Engineer: The target is Spirosoma heat shock protein HslJ: MNFQSIGSLFVSLSLLVMACSSSKPATDTLSLTETRWVLVDVQGQPVKSSGTDRDASIQFTDADHKVTGSTGCNRMFGTYELPDAGKIKFVGIGSTKMACPDMSTESAFVKALEQTNAYSISGNELQLKNDQTLVARLQAQASN

The starting nanobody is: EVQLVESGGGLVQAGGSLRLSCVASGITISSDLMAWYRQPPGNERDWVATILGDLTFYADSVKGRFTVSRDNAKNTLYLQMNSLEPEDTATYYCWDDEYEIWGQGTLVTVSS

Computed backbone of the complex, before any changes:
Amino acid sequence: MNFQSIGSLFVSLSLLVMACSSSKPATDTLSLTETRWVLVDVQGQPVKSSGTDRDASIQFTDADHKVTGSTGCNRMFGTYELPDAGKIKFVGIGSTKMACPDMSTESAFVKALEQTNAYSISGNELQLKNDQTLVARLQAQASN
Amino acid sequence: EVQLVESGGGLVQAGGSLRLSCVASGITISSDLMAWYRQPPGNERDWVATILGDLTFYADSVKGRFTVSRDNAKNTLYLQMNSLEPEDTATYYCWDDEYEIWGQGTLVTVSS
């Protein structure tokens, strides 16, 4: 009459060991940094993609908190701060002022960055927000 | 007159190094947003590197190999290019964003 006691002890021990196995983190989202984020919507305006490196985009570098990107045909540079979870601030954003056929997307993108105080990542989408107001949507460039 | 003049281009073997200079005259460049661009043969002009105050920024294709710097006493922007590859073959241009001017370019040819 002792088979039941032995079986129960092994099952309990097995469950404790499985609980220590590495499960995937609950935050299986793309990282903000080291990802090229391509602009798809800014200030409520859809943005056409050419599929090239000249598309409006940003990339964040973790090591030095630099941000670089394109506003369209111009280049954008600056730094960023992460004051709290889900919060972001762009600091010292500068862009080149070369003449381009369409400056409206570039102006809207720079303005959206200046207004941004929050972000969220869901799947392959980065949302930049001013409080609860969406100011830009960006998609991760597919890895090659 | 206001101008930027690039120099230091030439023929170099793959793995070699060059230093490009961009000398400004008629303006002071000390804190300007300045950049290096390059135009490969038969292609569009592509961004290479930028200096903005004390900050430097690099295209992914040149990160770790190229260094942009500025010498305010000489009113000169530099591009140090190391570990050169045939894909680096291009005419290199200096840009000053405050004055919105290009230099004339200097040709870099990297042979395999």

How does it sit?

Analyst: Every structure and effect here comes from computational prediction, not measurement. Numbering is sequential along each chain, with no antibody scheme.

Binder Leu33, Trp47, Thr50 and Phe57 surround target Phe77, on a strand. Binder Tyr37, Trp95 and Trp102 meet target Met98, on a loop that binder Asp97 also touches. Framework Glu44 and Asp46 form salt bridges with target Arg54.

Engineer: CDR3 Asp97 touches target Thr96 and Lys97, forming a salt bridge with the lysine and hydrogen-bonding to its backbone. What does Asp97Lys do to the complex's strength?

Analyst: It greatly weakens the predicted complex. The new lysine only grazes target Ser95, and target Lys97 probably repels it. Aspartate stays.

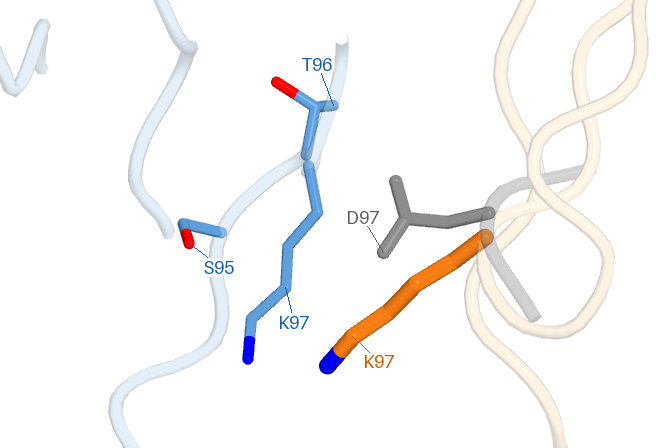
Asp97Lys beside target Ser95, Thr96 and Lys97, with the old side chain gray, the new orange and the target blue. These views use one predicted model apiece and draw its polar contacts as dashes; some don't hold up in repeat predictions, and the text doesn't count them.

Engineer: CDR1 Leu33 rests against target Phe77. Is Leu33Ile likely to harm binding?

Analyst: No, it is predicted to help. Isoleucine meets target Gly94 and Ser95, so branching nearer the backbone may suit that loop. This design becomes the template, the best so far and the base for further mutations.

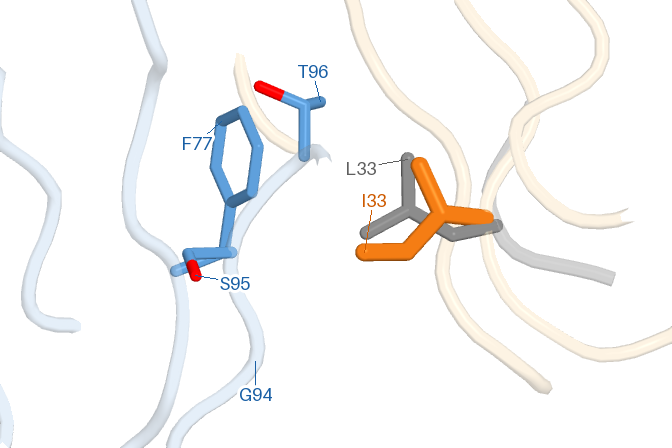
Leu33Ile beside target Phe77, Gly94 and Ser95.

Engineer: CDR2 Phe57 lies against target Lys66, Thr68, Phe77 and Gly78. How would you categorise Phe57Ile?

Analyst: Strongly affinity-reducing in the prediction, with no reliable placement. Isoleucine probably cannot cover that patch as a flat ring does.

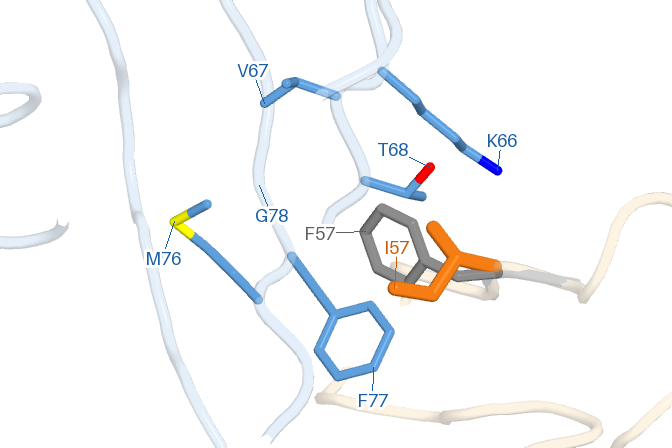
Phe57Ile laid onto the template's pose, near target Lys66, Thr68 and Phe77.

Engineer: In this template, binder Asp97 touches target Thr96 and Lys97 and bonds to the latter's backbone, without the salt bridge. What does Asp97Glu do to the complex?

Analyst: It is predicted to weaken it sharply, leaving the pose uncertain. The charge is unchanged, so the extra length may be the trouble.

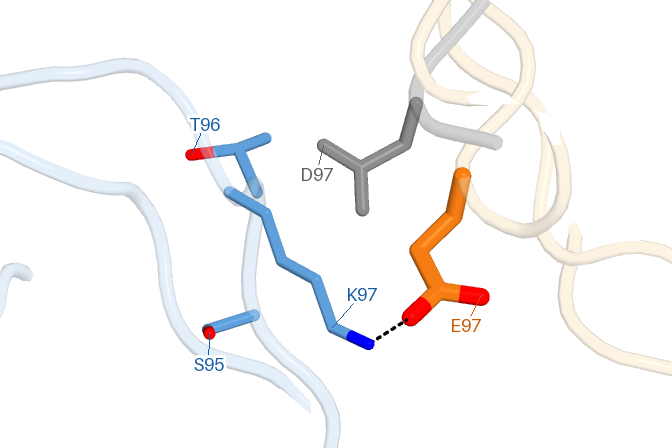
Asp97Glu beside target Ser95, Thr96 and Lys97.

Engineer: Binder Ile33 contacts target Gly94 and Ser95. Is Ile33Phe likely to be harmful?

Analyst: Yes, a large loss is expected. No dependable pose emerges, and the ring may be too bulky beside the loop.

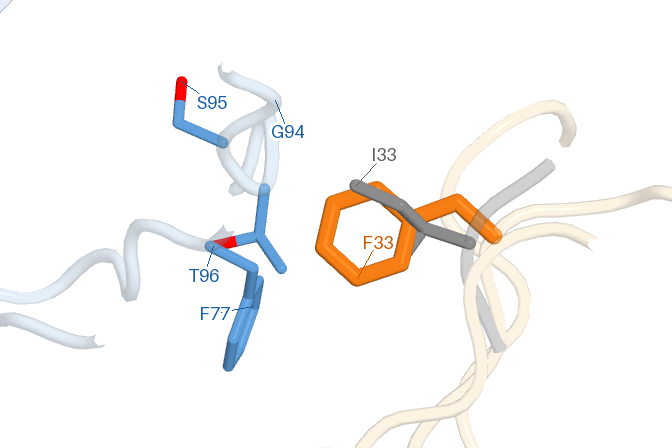
Ile33Phe laid onto the template's pose, near target Gly94 and Ser95.

Engineer: Categorise Phe57Leu, which replaces the binder ring lying across target Lys66, Thr68, Phe77 and Gly78.

Analyst: Strongly affinity-reducing, as modelled. Its placement is unresolved, but hydrophobicity alone seems insufficient here.

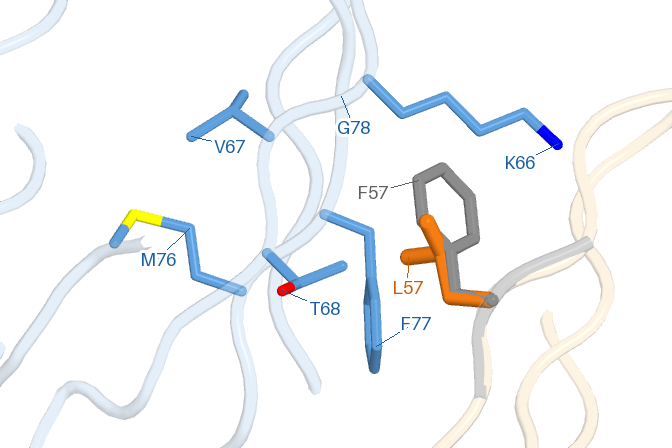
Phe57Leu laid onto the template's pose, near target Lys66, Thr68 and Phe77.

Engineer: What does Phe57Gln, at that same strand patch, do to binding strength?

Analyst: Predicted binding falls steeply, with no trustworthy pose. A flexible, polar amide is probably a poor substitute for a broad nonpolar face.

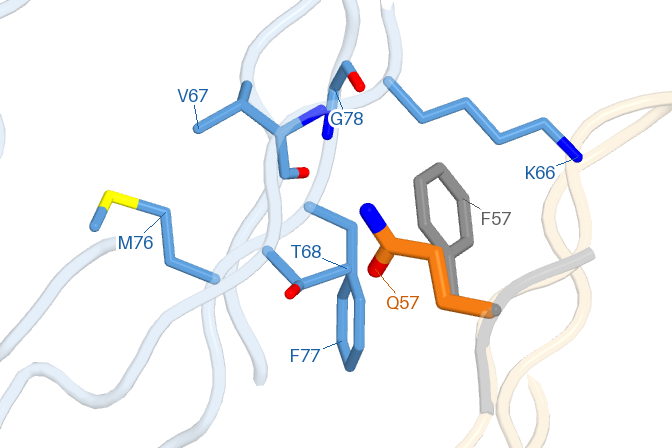
Phe57Gln laid onto the template's pose, near target Lys66, Thr68 and Phe77.

Engineer: Binder Asp97 hydrogen-bonds to the backbone of target Lys97. Is Asp97His likely to hurt?

Analyst: Yes, severely, according to the prediction. The pose is unsettled; perhaps the ring cannot fit where the short aspartate meets the backbone.

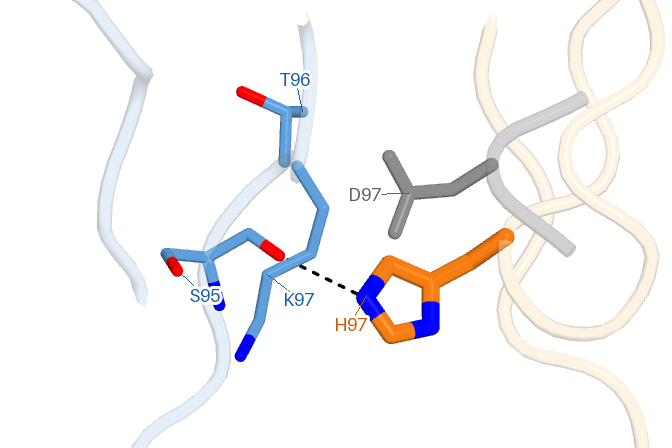
Asp97His beside target Ser95, Thr96 and Lys97.

Engineer: CDR2 Thr50 touches target Phe77. How would you classify Thr50Asn?

Analyst: Computed affinity drops greatly, and no clear pose emerges. Threonine's methyl group may suit the aromatic neighbour better than an amide does.

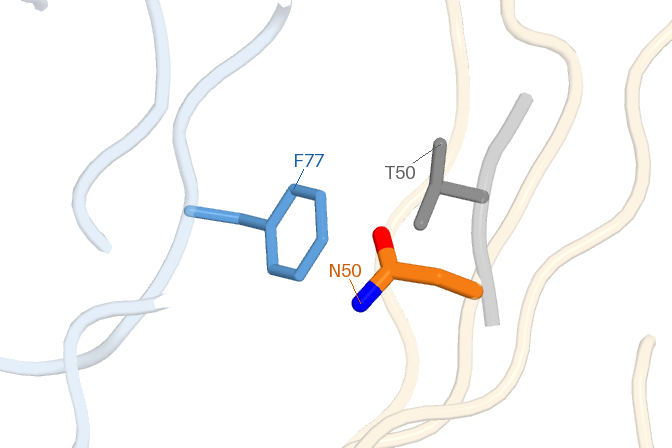
Thr50Asn beside target Phe77.

Engineer: Back at binder Asp97, against target Thr96 and Lys97, what does Asp97Ser do to the complex?

Analyst: It weakens it in the prediction, though less drastically. Serine touches both residues but bonds to the backbone of Thr96 instead of Lys97. Binder Tyr37 and Trp95 gain contact with Thr96, Trp95 also by a hydrogen bond, while binder Ile33 loses target Ser95. The loop may settle less favorably against the shorter side chain. The template stands.

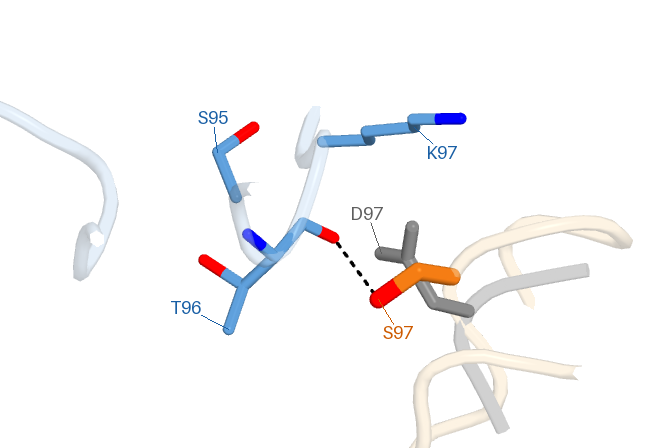
Asp97Ser beside target Ser95, Thr96 and Lys97.

Engineer: Binder Phe57 covers the patch around target Thr68 and Phe77. Is Phe57Ala likely to be harmful?

Analyst: Yes, predicted binding is far poorer. The design has no reliable placement, and a lone methyl presumably leaves the patch uncovered.

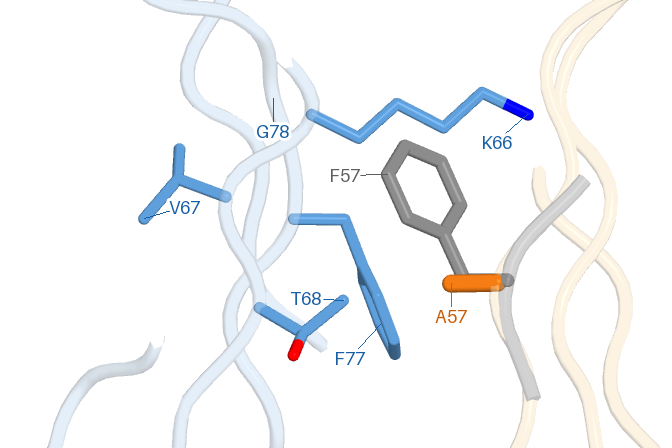
Phe57Ala laid onto the template's pose, near target Lys66, Thr68 and Phe77.

Engineer: Categorise Phe57Tyr, which adds a hydroxyl to the ring on that patch.

Analyst: Strongly affinity-reducing, by prediction. Tyrosine still touches target Lys66, Thr68 and Phe77 and hydrogen-bonds to the backbone of Gly78, but binder Glu44 loses its packing against target Arg54, and binder Asp46 its salt bridge. Accommodating the hydroxyl may shift the nanobody. Phenylalanine stays.

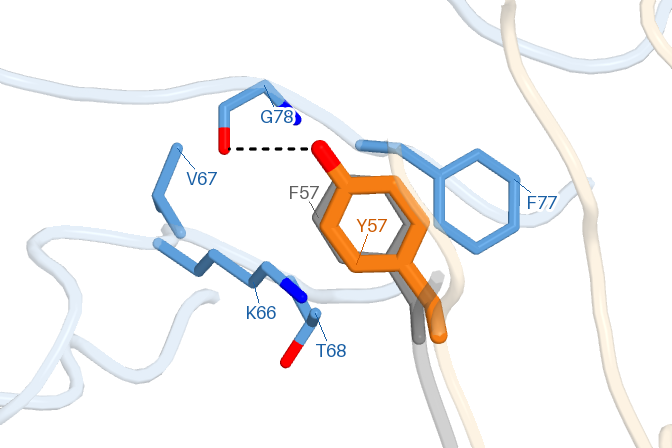
Phe57Tyr beside target Lys66, Thr68, Phe77 and Gly78.

Engineer: CDR2 Leu55 only brushes target Lys66 and Thr79. What does Leu55Met do to the complex?

Analyst: It greatly weakens the modelled complex. Methionine skims Thr79, while packing is lost between binder Ile33 and target Ser95, and between binder Glu44 and target Arg54. The local contacts do not explain so large an effect.

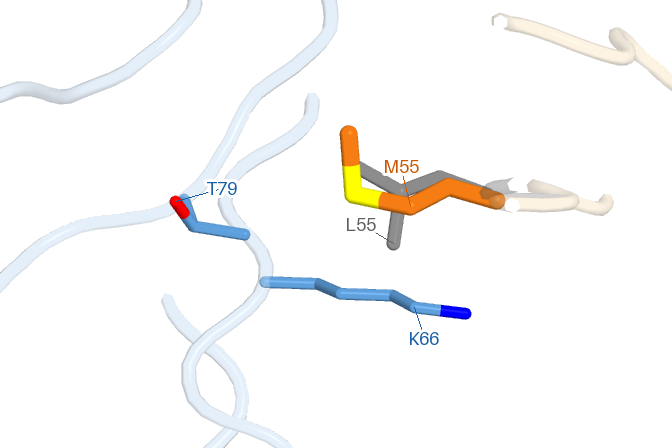
Leu55Met beside target Lys66 and Thr79.

Engineer: Binder Ile33 sits against target Gly94 and Ser95. Is Ile33His likely to damage binding?

Analyst: Yes, heavy damage is predicted, with an uncertain pose. As with phenylalanine, a ring may fit poorly here.

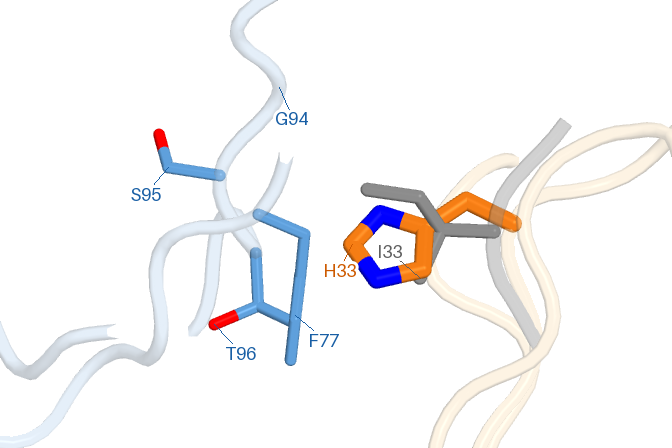
Ile33His laid onto the template's pose, near target Gly94 and Ser95.

Engineer: Binder Asp97 still meets target Thr96 and Lys97. How would you categorise Asp97Asn?

Analyst: Affinity-enhancing in the prediction, so it joins the template. Asparagine keeps those contacts and hydrogen-bonds to the backbones of both target Ser95 and Lys97. It matches aspartate's size but can donate as well as accept, which probably explains the gain. That comes despite target Arg54 losing a hydrogen bond with binder Arg45's backbone and the salt bridge with binder Asp46.

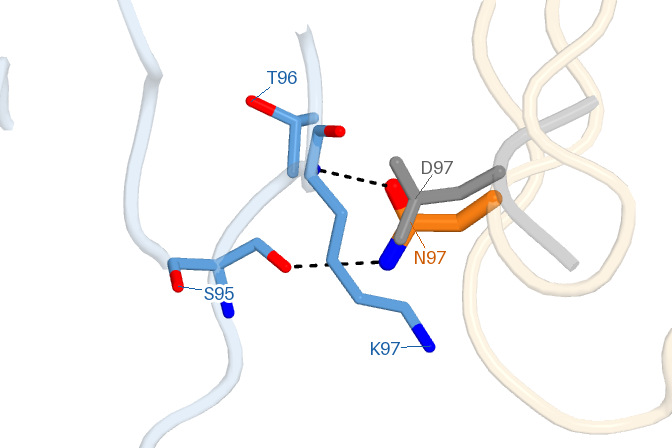
Asp97Asn beside target Ser95, Thr96 and Lys97.

Engineer: CDR2 Leu52 leans on target Phe77. What does Leu52Tyr do to the complex?

Analyst: It strengthens the predicted complex and is carried forward. Tyrosine keeps Phe77, adds target Gly94 and hydrogen-bonds to the backbone of target Gly92. It probably helps by spanning strand and loop.

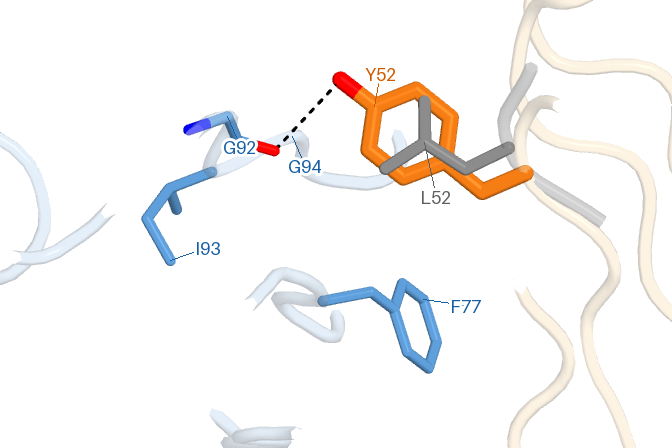
Leu52Tyr beside target Phe77, Gly92 and Gly94.

Engineer: With binder Tyr52 reaching target Phe77, Gly92 and Gly94, is Tyr52Ile likely to be harmful?

Analyst: Yes, a large loss is predicted. Isoleucine retains only Phe77, and binder Ile33 loses target Phe77, Gly94 and Ser95. A new salt bridge from binder Glu98 to target Lys97 does not compensate. Tyrosine, which may also help seat Ile33, stays.

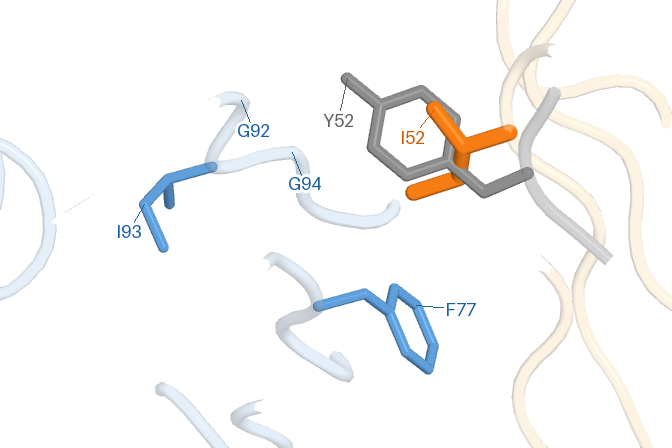
Tyr52Ile beside target Phe77, Gly92 and Gly94.

Engineer: CDR3 Glu100 rests against target Lys97. Categorise Glu100Arg.

Analyst: Roughly affinity-neutral, as computed. Arginine touches the same lysine, suggesting that charge matters little at this contact. The template keeps glutamate.

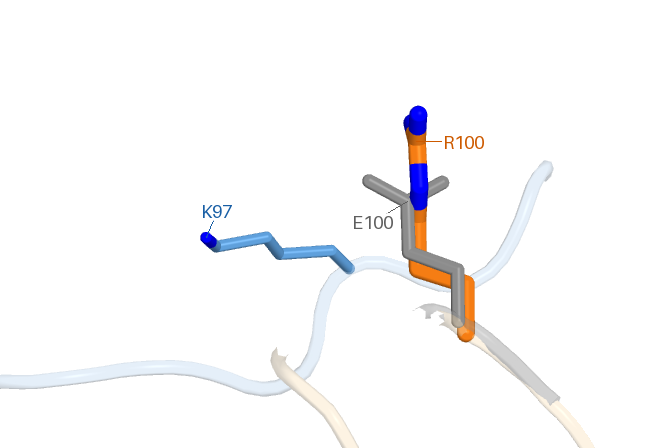
Glu100Arg beside target Lys97.

Engineer: Which design is best overall?

Analyst: The one combining Leu33Ile, Leu52Tyr and Asp97Asn. It is predicted to bind far better than the start, with a confidently modelled interface: EVQLVESGGGLVQAGGSLRLSCVASGITISSDIMAWYRQPPGNERDWVATIYGDLTFYADSVKGRFTVSRDNAKNTLYLQMNSLEPEDTATYYCWDNEYEIWGQGTLVTVSS

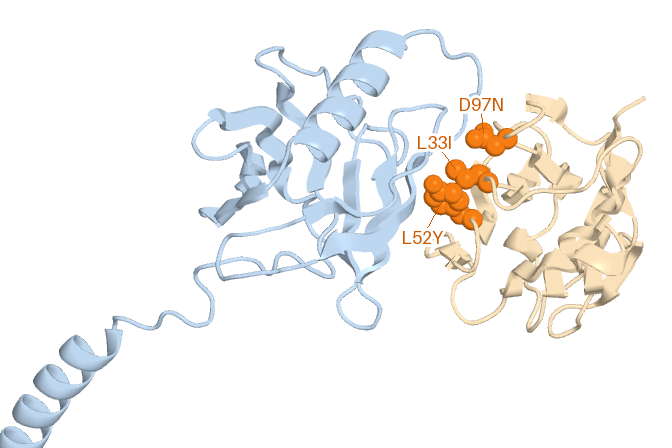
The whole final complex, with the target pale blue, the binder pale orange and side chains that differ from the start as orange spheres.

Engineer: What does this target want from a binder?

Analyst: The predictions favor close packing around target Phe77 and hydrogen bonds to the target's loop backbone between Gly92 and Lys97. On the binder, that means phenylalanine at 57, compact branched isoleucine at 33, threonine at 50, tyrosine's ring and hydroxyl at 52, and asparagine's short amide at 97. Binder Tyr37, Trp95 and Trp102 still meet target Met98, binder Trp47 covers target Arg75 and Phe77, and framework Glu44 and Asp46 both pair with target Arg54 in the final model, though no mutation tests these positions.

The predictions disfavor rings at 33, longer or bulkier residues at 97 and, less severely, serine there. They also disfavor asparagine at 50, isoleucine at 52, methionine at 55 and every replacement tried at 57, even tyrosine. Near target Lys97, fit and backbone hydrogen bonding appear to matter more than an opposite charge.